Reshaping a helical minibinder against holo-[acyl-carrier-protein] synthase

The surface this binder covers is a stretch of β-sheet, together with the loops at its edges, on holo-[acyl-carrier-protein] synthase from Deferribacterales. The binder is a helical protein of 66 residues. Every structure and outcome described here is computed, so any statement about binding is a prediction with no affinity measurement behind it.

Target sequence: MLGCDIIETERLKDALERHGDAFVHRILSKCEIDIFRKRNDSITFLAGRFAAKESISKSLGTGIGKISFNEIEILNDNAGAPVVYLCGKLREDIQLSISHSKTCAMAVSIIVR

Starting binder sequence: SEAVREYMDAVMEKAKTLSLEELLKFVDDDASEILENNPDLTDEEAFLINAARVEFKRVIKFAARN

Predicted structure:
Amino acid sequence: MLGCDIIETERLKDALERHGDAFVHRILSKCEIDIFRKRNDSITFLAGRFAAKESISKSLGTGIGKISFNEIEILNDNAGAPVVYLCGKLREDIQLSISHSKTCAMAVSIIVR
Amino acid sequence: SEAVREYMDAVMEKAKTLSLEELLKFVDDDASEILENNPDLTDEEAFLINAARVEFKRVIKFAARN
């Protein structure tokens, strides 16, 4: 099933300012937090992950209430392509693409068989 | 921006009924129509619509090969 999302980085920046570090921990997995910190708390990285996890949640079709964003883990393979884990399990059936502009992050995903 | 979201929503709706091959054509055709018929779009909005088109095609083509 196809999913997509777009988010303005300013909206995420505003949420981060209002809610602090707890907001980051609700969105990112432990491994993703390590990457985020190494990238100097990049709002662009956070926005890409937020859009990607919204997109994946839509591809799953049941909404995000059963899987928290920090249980969706997005890493990269050696070629730089996104690799998705749900609750620690590799999901090769989920194809994900993430792109950025100066003001937005967007993601598209599809579940394949 | 609302134009990009409307485009993305249109593709999501068509994905419910179209084959992957038909959806690839719609992704291109609808993006072209929006860009041609809406001269008031900002450069950022036009960029984002084209970026969405490319990303949709990337994942749909991957799915179509499986």
């Amino acid at each position: 099933m196809l999913g997509c999302d777009i988010i303005e980085t300013e909206r995420l920046k505003d949420a981060l300012e209002r809610h602090g570090d707890a907001f980051v921990h609700r969105i990112l997995s432990k491994c993703e937090i390590d990457i985020f910190r190494k990238r100097n708390d990049s709002i662009t990285f956070l926005a890409g992950r937020f859009a990607a996890k919204e997109s994946i949640s839509k591809s799953l079709g049941t909404g995000i209430g059963k899987i928290s964003f920090n249980e969706i883990e997005i890493l990269n393979d050696n070629a730089g392509a996104p690799v998705v884990y749900l609750c620690g399990k590799l999901r090769e059936d989920i194809q994900l693409s993430i792109s950025h502009s100066k003001t937005c992050a967007m993601a598209v995903s599809i579940i394949v068989r | 921006s609302e134009a990009v979201r409307e485009y993305m929503d249109a593709v999501m709706e068509k994905a419910k009924t179209l084959s992957l091959e038909e959806l690839l054509k719609f992704v291109d055709d609808d993006a072209s129509e929006i860009l041609e018929n809406n001269p008031d779009l900002t450069d950022e909005e036009a960029f984002l619509i084209n970026a969405a088109r490319v990303e949709f095609k990337r994942v749909i083509k991957f799915a179509a090969r499986n």

The binder's first helix lays Met8, Met12 and Ala15 along the target strand running from Leu2 to Ile6, and its Arg5 donates a hydrogen bond to the backbone of target Ile6. The third helix supplies most of the remaining interface. At one end, its Glu44 forms hydrogen bonds with the target's loop residues Ser101 and Thr103. In the middle, its Leu48, Ala51 and Ala52 surround target Met106, while its Glu55 bonds to target Ser97. Farther along, its Phe56, Val59, Phe62 and Ala63 cover a patch formed by the target's Leu2, Cys4, Gln95, Val108, Ile110 and Val112.

Each mutant is made from the reference, the best design so far, and is compared with it. The starting binder is the first reference, and all mutations are in the binder.

Ala15Val + Ala52Tyr scores far below the reference. Val15 meets target Leu2 just as the alanine does. Position 52 changes more: where alanine touches only target Met106, tyrosine also reaches Ile6 and Val108 and forms a hydrogen bond with the backbone of Asp5. Binder Glu55 gains a bond to target Ser99, but binder Arg5 loses its bond to the Ile6 backbone. The large ring may disturb the seating of the helices, although the valine could share the blame.

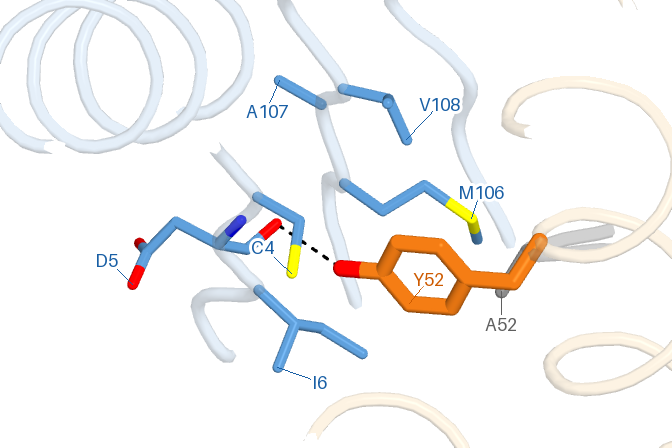
Ala52Tyr near target Asp5, Ile6, Met106 and Val108, with the old side chain in gray, the new one in orange and the target's residues in blue. Dashes in these pictures mark polar contacts in a single prediction; the description keeps to bonds found in a majority of the models.

Ala52His + Phe62Asp also falls far below the reference. The original residues contact the target's Met106 and its Gln95 and Val112, respectively, but the mutant cannot be placed reliably on the target, so its contacts are unknown. Both mutations bring polar groups to largely nonpolar surfaces, and either could be costly.

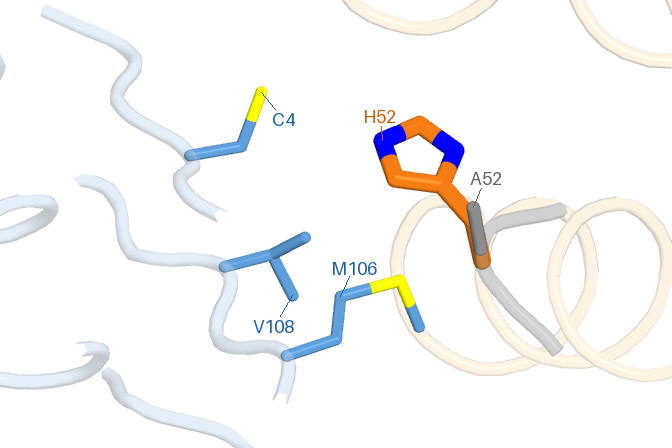
Ala52His with target Cys4, Met106 and Val108.

With Phe62Val + Ala63Gln, the design scores below the reference. Valine keeps the phenylalanine's contact with target Gln95 but gives up Val112, which Gln63 now touches in addition to Ile110. Binder Met12 exchanges target Leu2 for Lys58. A polar amide may be a poor cover for isoleucine and valine, but the paired mutations leave the cause open.

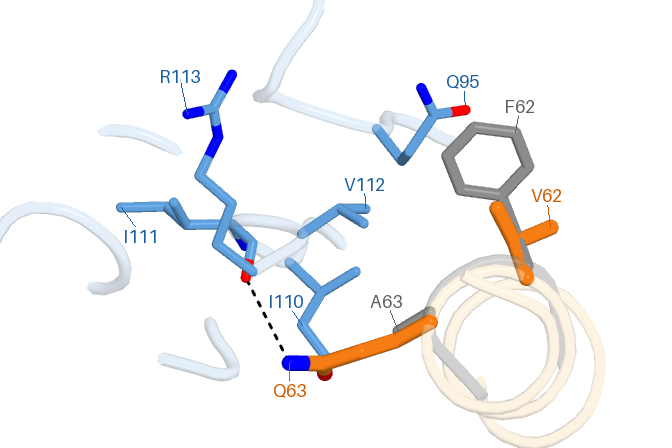
Phe62Val and Ala63Gln beside target Gln95, Ile110 and Val112.

Met12Ser + Leu20Val comes in below the reference. Methionine lies across the target's Leu2, Gly3 and Cys4, whereas the short serine only grazes Leu2 and Cys4. Position 20, on the second helix, loses a faint contact with target Ile110. Binder Arg5 gains a salt bridge to target Asp5, while binder Ala51 and Glu55 give up some packing. The likeliest cost is the removal of methionine, whose flexible nonpolar chain can fill the space over a glycine.

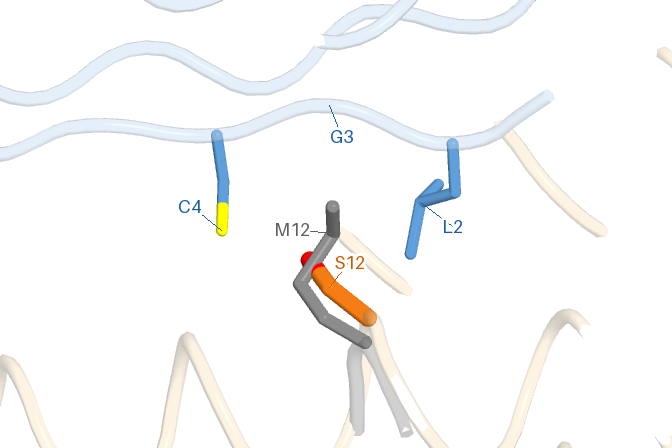
Met12Ser over target Leu2, Gly3 and Cys4.

Leu48Phe scores below the reference. The ring touches the same target residues as leucine: Ile6, Ser101, Cys104 and Met106. Its neighbours fare less well, with binder Phe47 losing target Ser101, Ala51 losing Met106 and Glu55 losing its packing against Ser99. This pattern suggests that the bulkier side chain holds the nearby helix slightly away from the sheet.

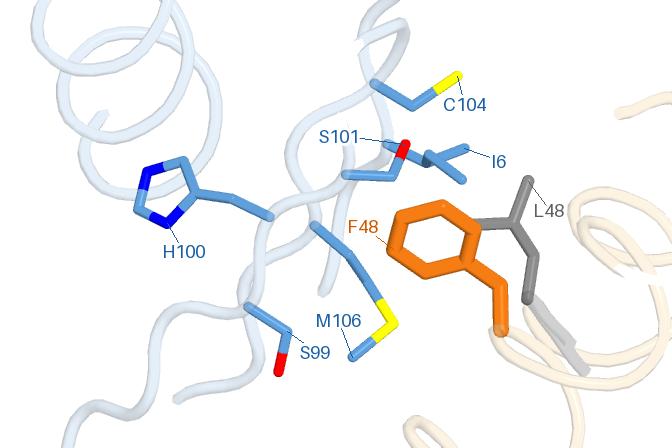
Leu48Phe among target Ile6, Ser101, Cys104 and Met106.

Phe62Thr scores about level with the reference, which stays unchanged. Threonine retains target Gln95 and loses Val112, while binder Val59 picks up target Ser97 and Ser109. The phenyl ring is evidently dispensable here, perhaps because the neighbouring contacts compensate. This also makes it harder to blame the earlier Phe62Val + Ala63Gln result simply on the missing ring.

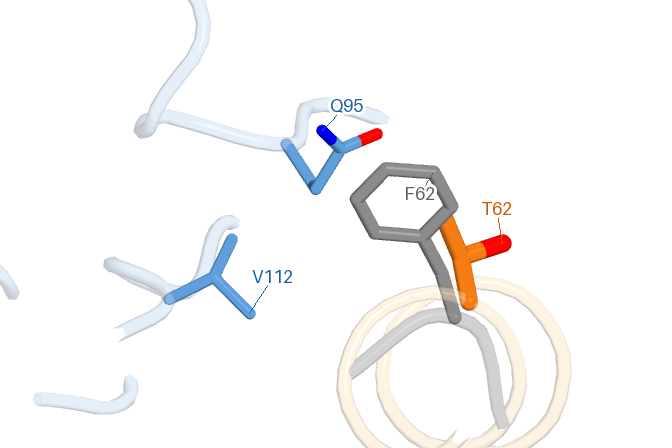
Phe62Thr next to target Gln95 and Val112.

For Phe56Trp + Phe62Ser, the result is far below the reference. Tryptophan covers the target's Leu2, Cys4 and Val108, as phenylalanine does. Serine loses target Val112 but forms a hydrogen bond with Gln95. Despite some new contacts elsewhere, binder Leu48 and Ala51 both leave target Met106, and Glu55 leaves Val108. Since a small hydroxyl-bearing residue is tolerated at 62, crowding by Trp56 is the more plausible cause, though it is not tested alone.

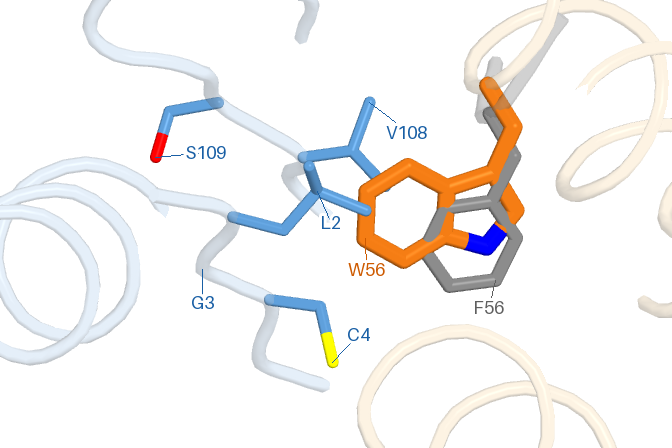
Phe56Trp against target Leu2, Cys4 and Val108.

Phe62Tyr scores roughly the same as the reference and is not kept. Both rings rest against the target's Gln95 and Val112, and the added hydroxyl finds no new partner.

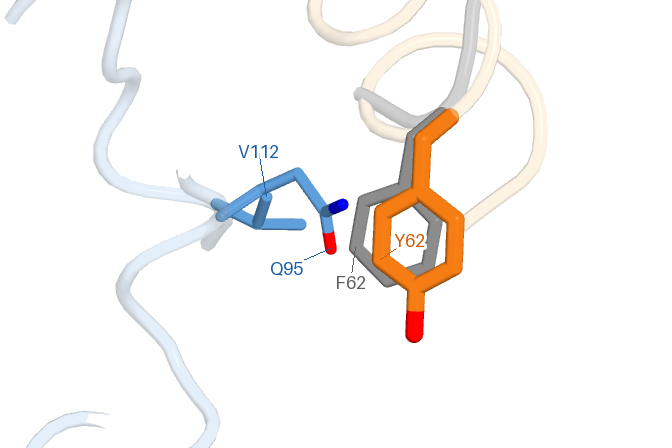
Phe62Tyr alongside target Gln95 and Val112.

Ala52Pro drops the design far below the reference. Alanine sits against target Met106, but the proline mutant yields no dependable model of the complex. Proline lacks the backbone NH needed for helical hydrogen bonding, so in the middle of the main binding helix it probably introduces a kink.

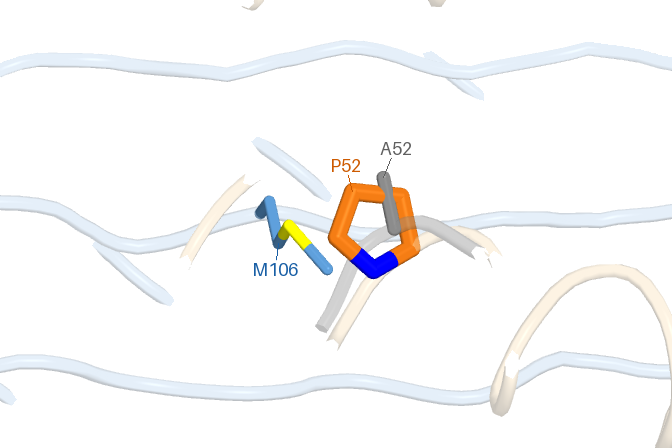
Ala52Pro near target Met106.

Phe56Leu scores on a par with the reference and is not adopted. Leucine still reaches the target's Leu2, Cys4 and Val108. Among the small rearrangements around it, binder Arg5 gains a salt bridge to target Glu8 and binder Glu55 loses target Val108. This patch appears to need nonpolar cover of moderate size, with no requirement for an aromatic ring.

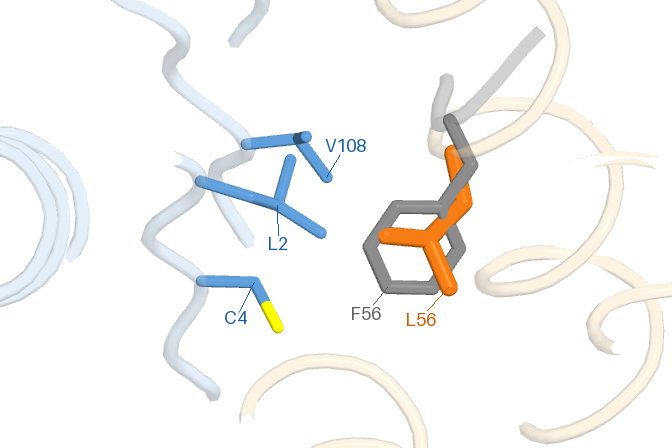
Phe56Leu with target Leu2, Cys4 and Val108.

Phe62Trp scores above the reference. Tryptophan keeps the contacts with target Gln95 and Val112 and extends to Asp93 and Ile110, although binder Ala51 loses target Met106. With threonine and tyrosine both neutral, the gain probably comes from the breadth of the indole, which spans surface that neither reaches. Near the end of the helix, there seems to be room for that bulk. Trp62 is carried forward in the new reference.

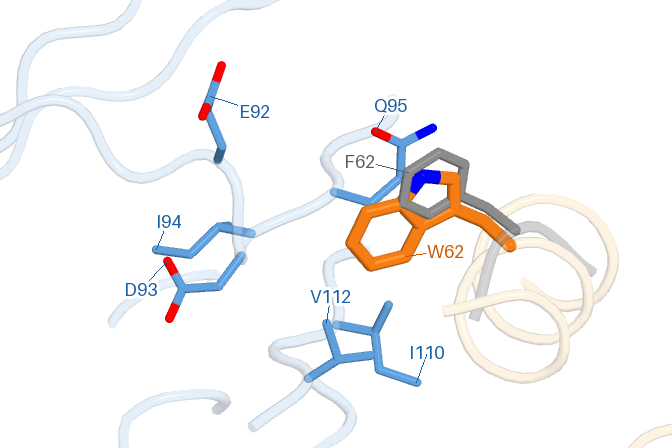
Phe62Trp beside target Asp93, Gln95, Ile110 and Val112.

Leu23Phe + Leu48Ile scores below this reference. Position 23 only brushes target Leu2 with either side chain. Ile48 keeps the target's Ile6, Ser101 and Cys104 but loses Met106, and binder Val59 loses target Gln95. Isoleucine branches closer to the backbone than leucine, which may fit this site less well and favours a helix less. An effect of Phe23 within the binder cannot be excluded.

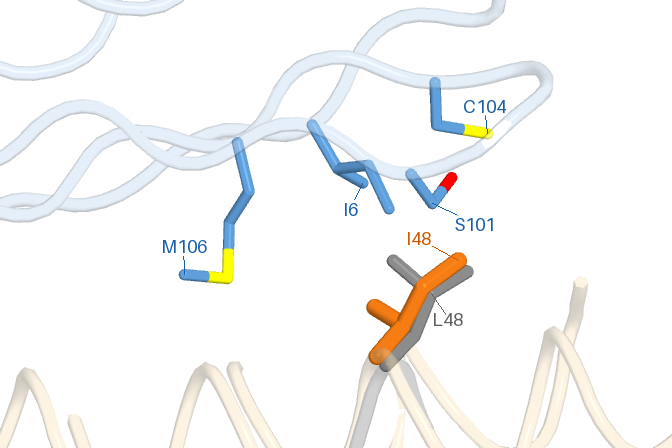
Leu48Ile with target Ile6, Ser101, Cys104 and Met106.

Ala52Leu + Glu55Asp lifts the design above the reference. Leu52 presents a larger nonpolar side chain to the same partner, target Met106. The shorter Asp55 keeps the hydrogen bond to target Ser97 and the contact with Val108, and turns a simple contact with Ser99 into a hydrogen bond. Binder Ala51 regains target Met106, and Val59 gains Leu96. Leucine may fill space more comfortably than the rigid rings tried at 52, and aspartate may better match the serine hydroxyls, but their contributions cannot be separated. Both mutations join the reference.

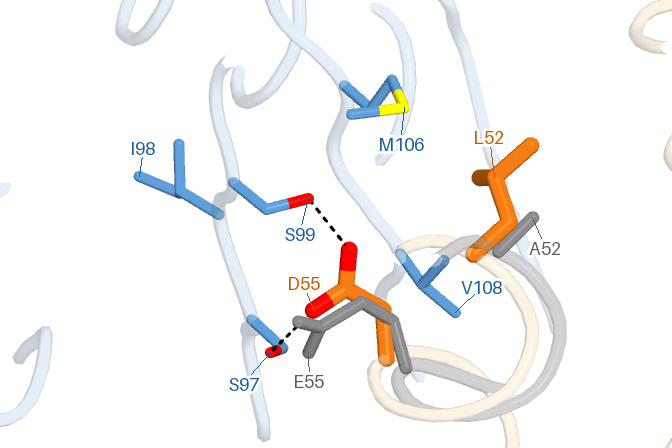
Ala52Leu and Glu55Asp facing target Ser97, Ser99, Met106 and Val108.

Asp55His scores below the reference. Histidine still forms hydrogen bonds with the target's Ser97 and Ser99, keeps Val108 and adds packing against Ser99, while binder Val59 loses target Leu96. These contacts do little to explain the decline. A compact carboxylate may simply accept bonds from the serines more favourably than the larger imidazole.

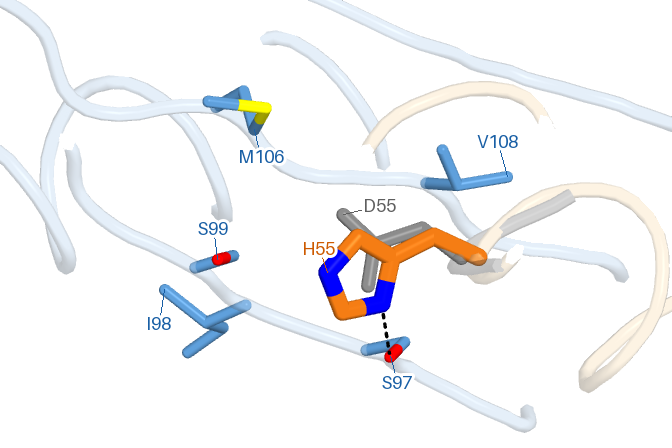
Asp55His near target Ser97, Ser99 and Val108.

Val4Pro + Leu48Gln scores above the reference. Position 4 has only a glancing contact with target Ile6 before and after, and proline is much easier to accommodate in the first turn of a helix than in its middle. Gln48 gives up target Ile6, keeps Ser101, Cys104 and Met106, and forms hydrogen bonds with Ser101 and Thr103. Binder Glu44 also engages the loop more fully, adding a bond to the backbone of target Lys102 and packing against Lys102 and Thr103. Glutamine plausibly suits this border between nonpolar sheet and polar loop, though the proline may contribute too. The reference takes on both mutations.

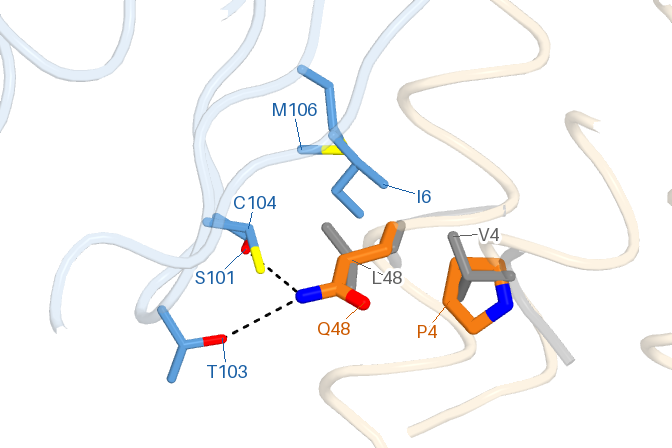
Leu48Gln and Val4Pro with target Ile6, Ser101, Thr103, Cys104 and Met106.

Phe47Leu scores about even with the reference, so phenylalanine stays. Either side chain touches just Ser101 on the target, and this peripheral contact seems to gain little from a ring.

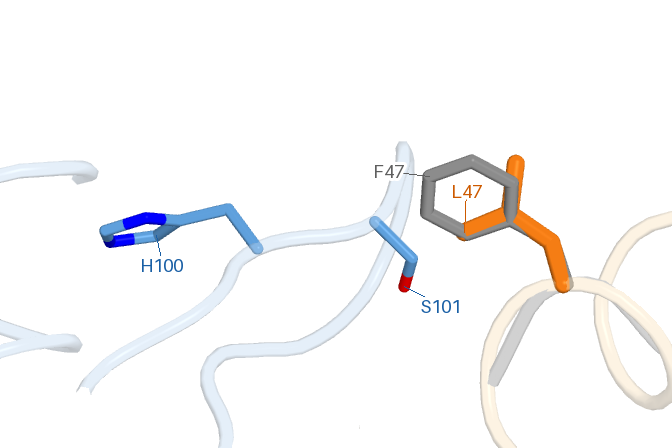
Phe47Leu beside target His100 and Ser101.

Leu23Ile + Val59Lys lands far below the reference. Position 23 loses its marginal contact with target Leu2. Lys59 keeps most of valine's partners, including the target's Val108 and Ile110, but loses Ser109 and forms a hydrogen bond with Ser97. Binder Asp55 and Arg58 both lose their own bonds to that serine. The lysine probably disrupts this network while bringing a charge onto nonpolar surface, although Ile23 may add to the cost.

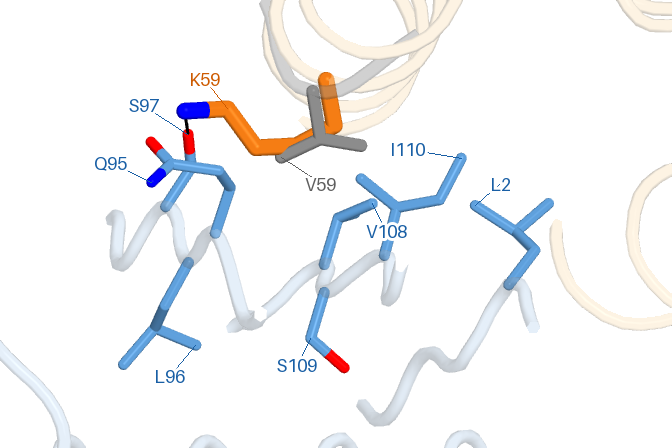
Val59Lys among target Gln95, Ser97, Val108 and Ile110.

Gln48Trp scores far below the reference. Tryptophan spreads across the target from Ser99 to Ser101 and from Cys104 to Met106, but glutamine's hydrogen bonds to Ser101 and Thr103 disappear. Binder Glu44 also loses its bonds to target Ser101 and the Lys102 backbone. As with phenylalanine at this position, a large ring seems to displace its neighbours, and the wider contact does not compensate.

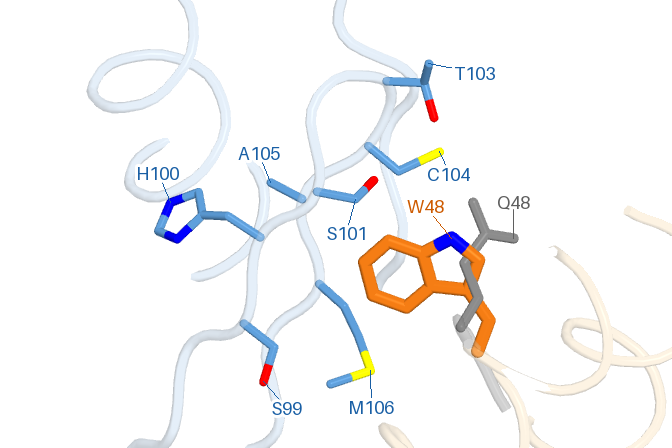
Gln48Trp with target Ser99, His100, Ser101, Thr103, Cys104 and Met106.

The best design overall carries Val4Pro + Leu48Gln + Ala52Leu + Glu55Asp + Phe62Trp. It scores far above the starting binder, and its interface is predicted with confidence.

Final binder sequence: SEAPREYMDAVMEKAKTLSLEELLKFVDDDASEILENNPDLTDEEAFQINALRVDFKRVIKWAARN

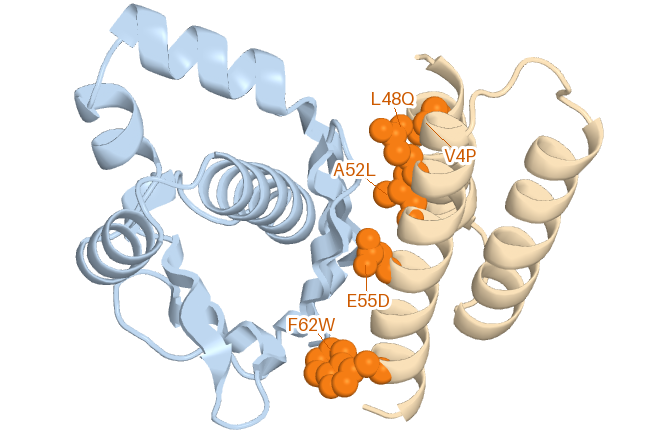
The whole final complex, with the target in pale blue, the binder in pale orange and the side chains that differ from the start as orange spheres.

For this target, the predictions favor a helix that places hydrogen-bonding groups against the serines and threonine, and nonpolar side chains of suitable size over the rest of the sheet. Binder Glu44 and Gln48 hold the target loop from Ser101 to Thr103. Binder Asp55 bonds to target Ser97 and Ser99, with Arg58 also engaging Ser97. The favored nonpolar cover comes from the binder's Met8 and Met12 along the target's first strand, Leu52 on Met106, phenylalanine or leucine at 56 over Leu2, Cys4 and Val108, and Val59 and Ala63 by Ile110. Binder position 47 accepts phenylalanine or leucine. Position 62 tolerates threonine and tyrosine but does best with tryptophan, reaching from target Asp93 to Val112.

The predictions argue against aromatic bulk at binder position 48, proline at 52 and histidine at 55. With less certainty, because the evidence comes from paired mutations, they also disfavor serine at 12, isoleucine at 48, tyrosine or histidine at 52, tryptophan at 56, lysine at 59 and glutamine at 63. On this surface, added contacts tend to improve predicted binding when the neighbouring hydrogen bonds and most of the surrounding packing survive the change.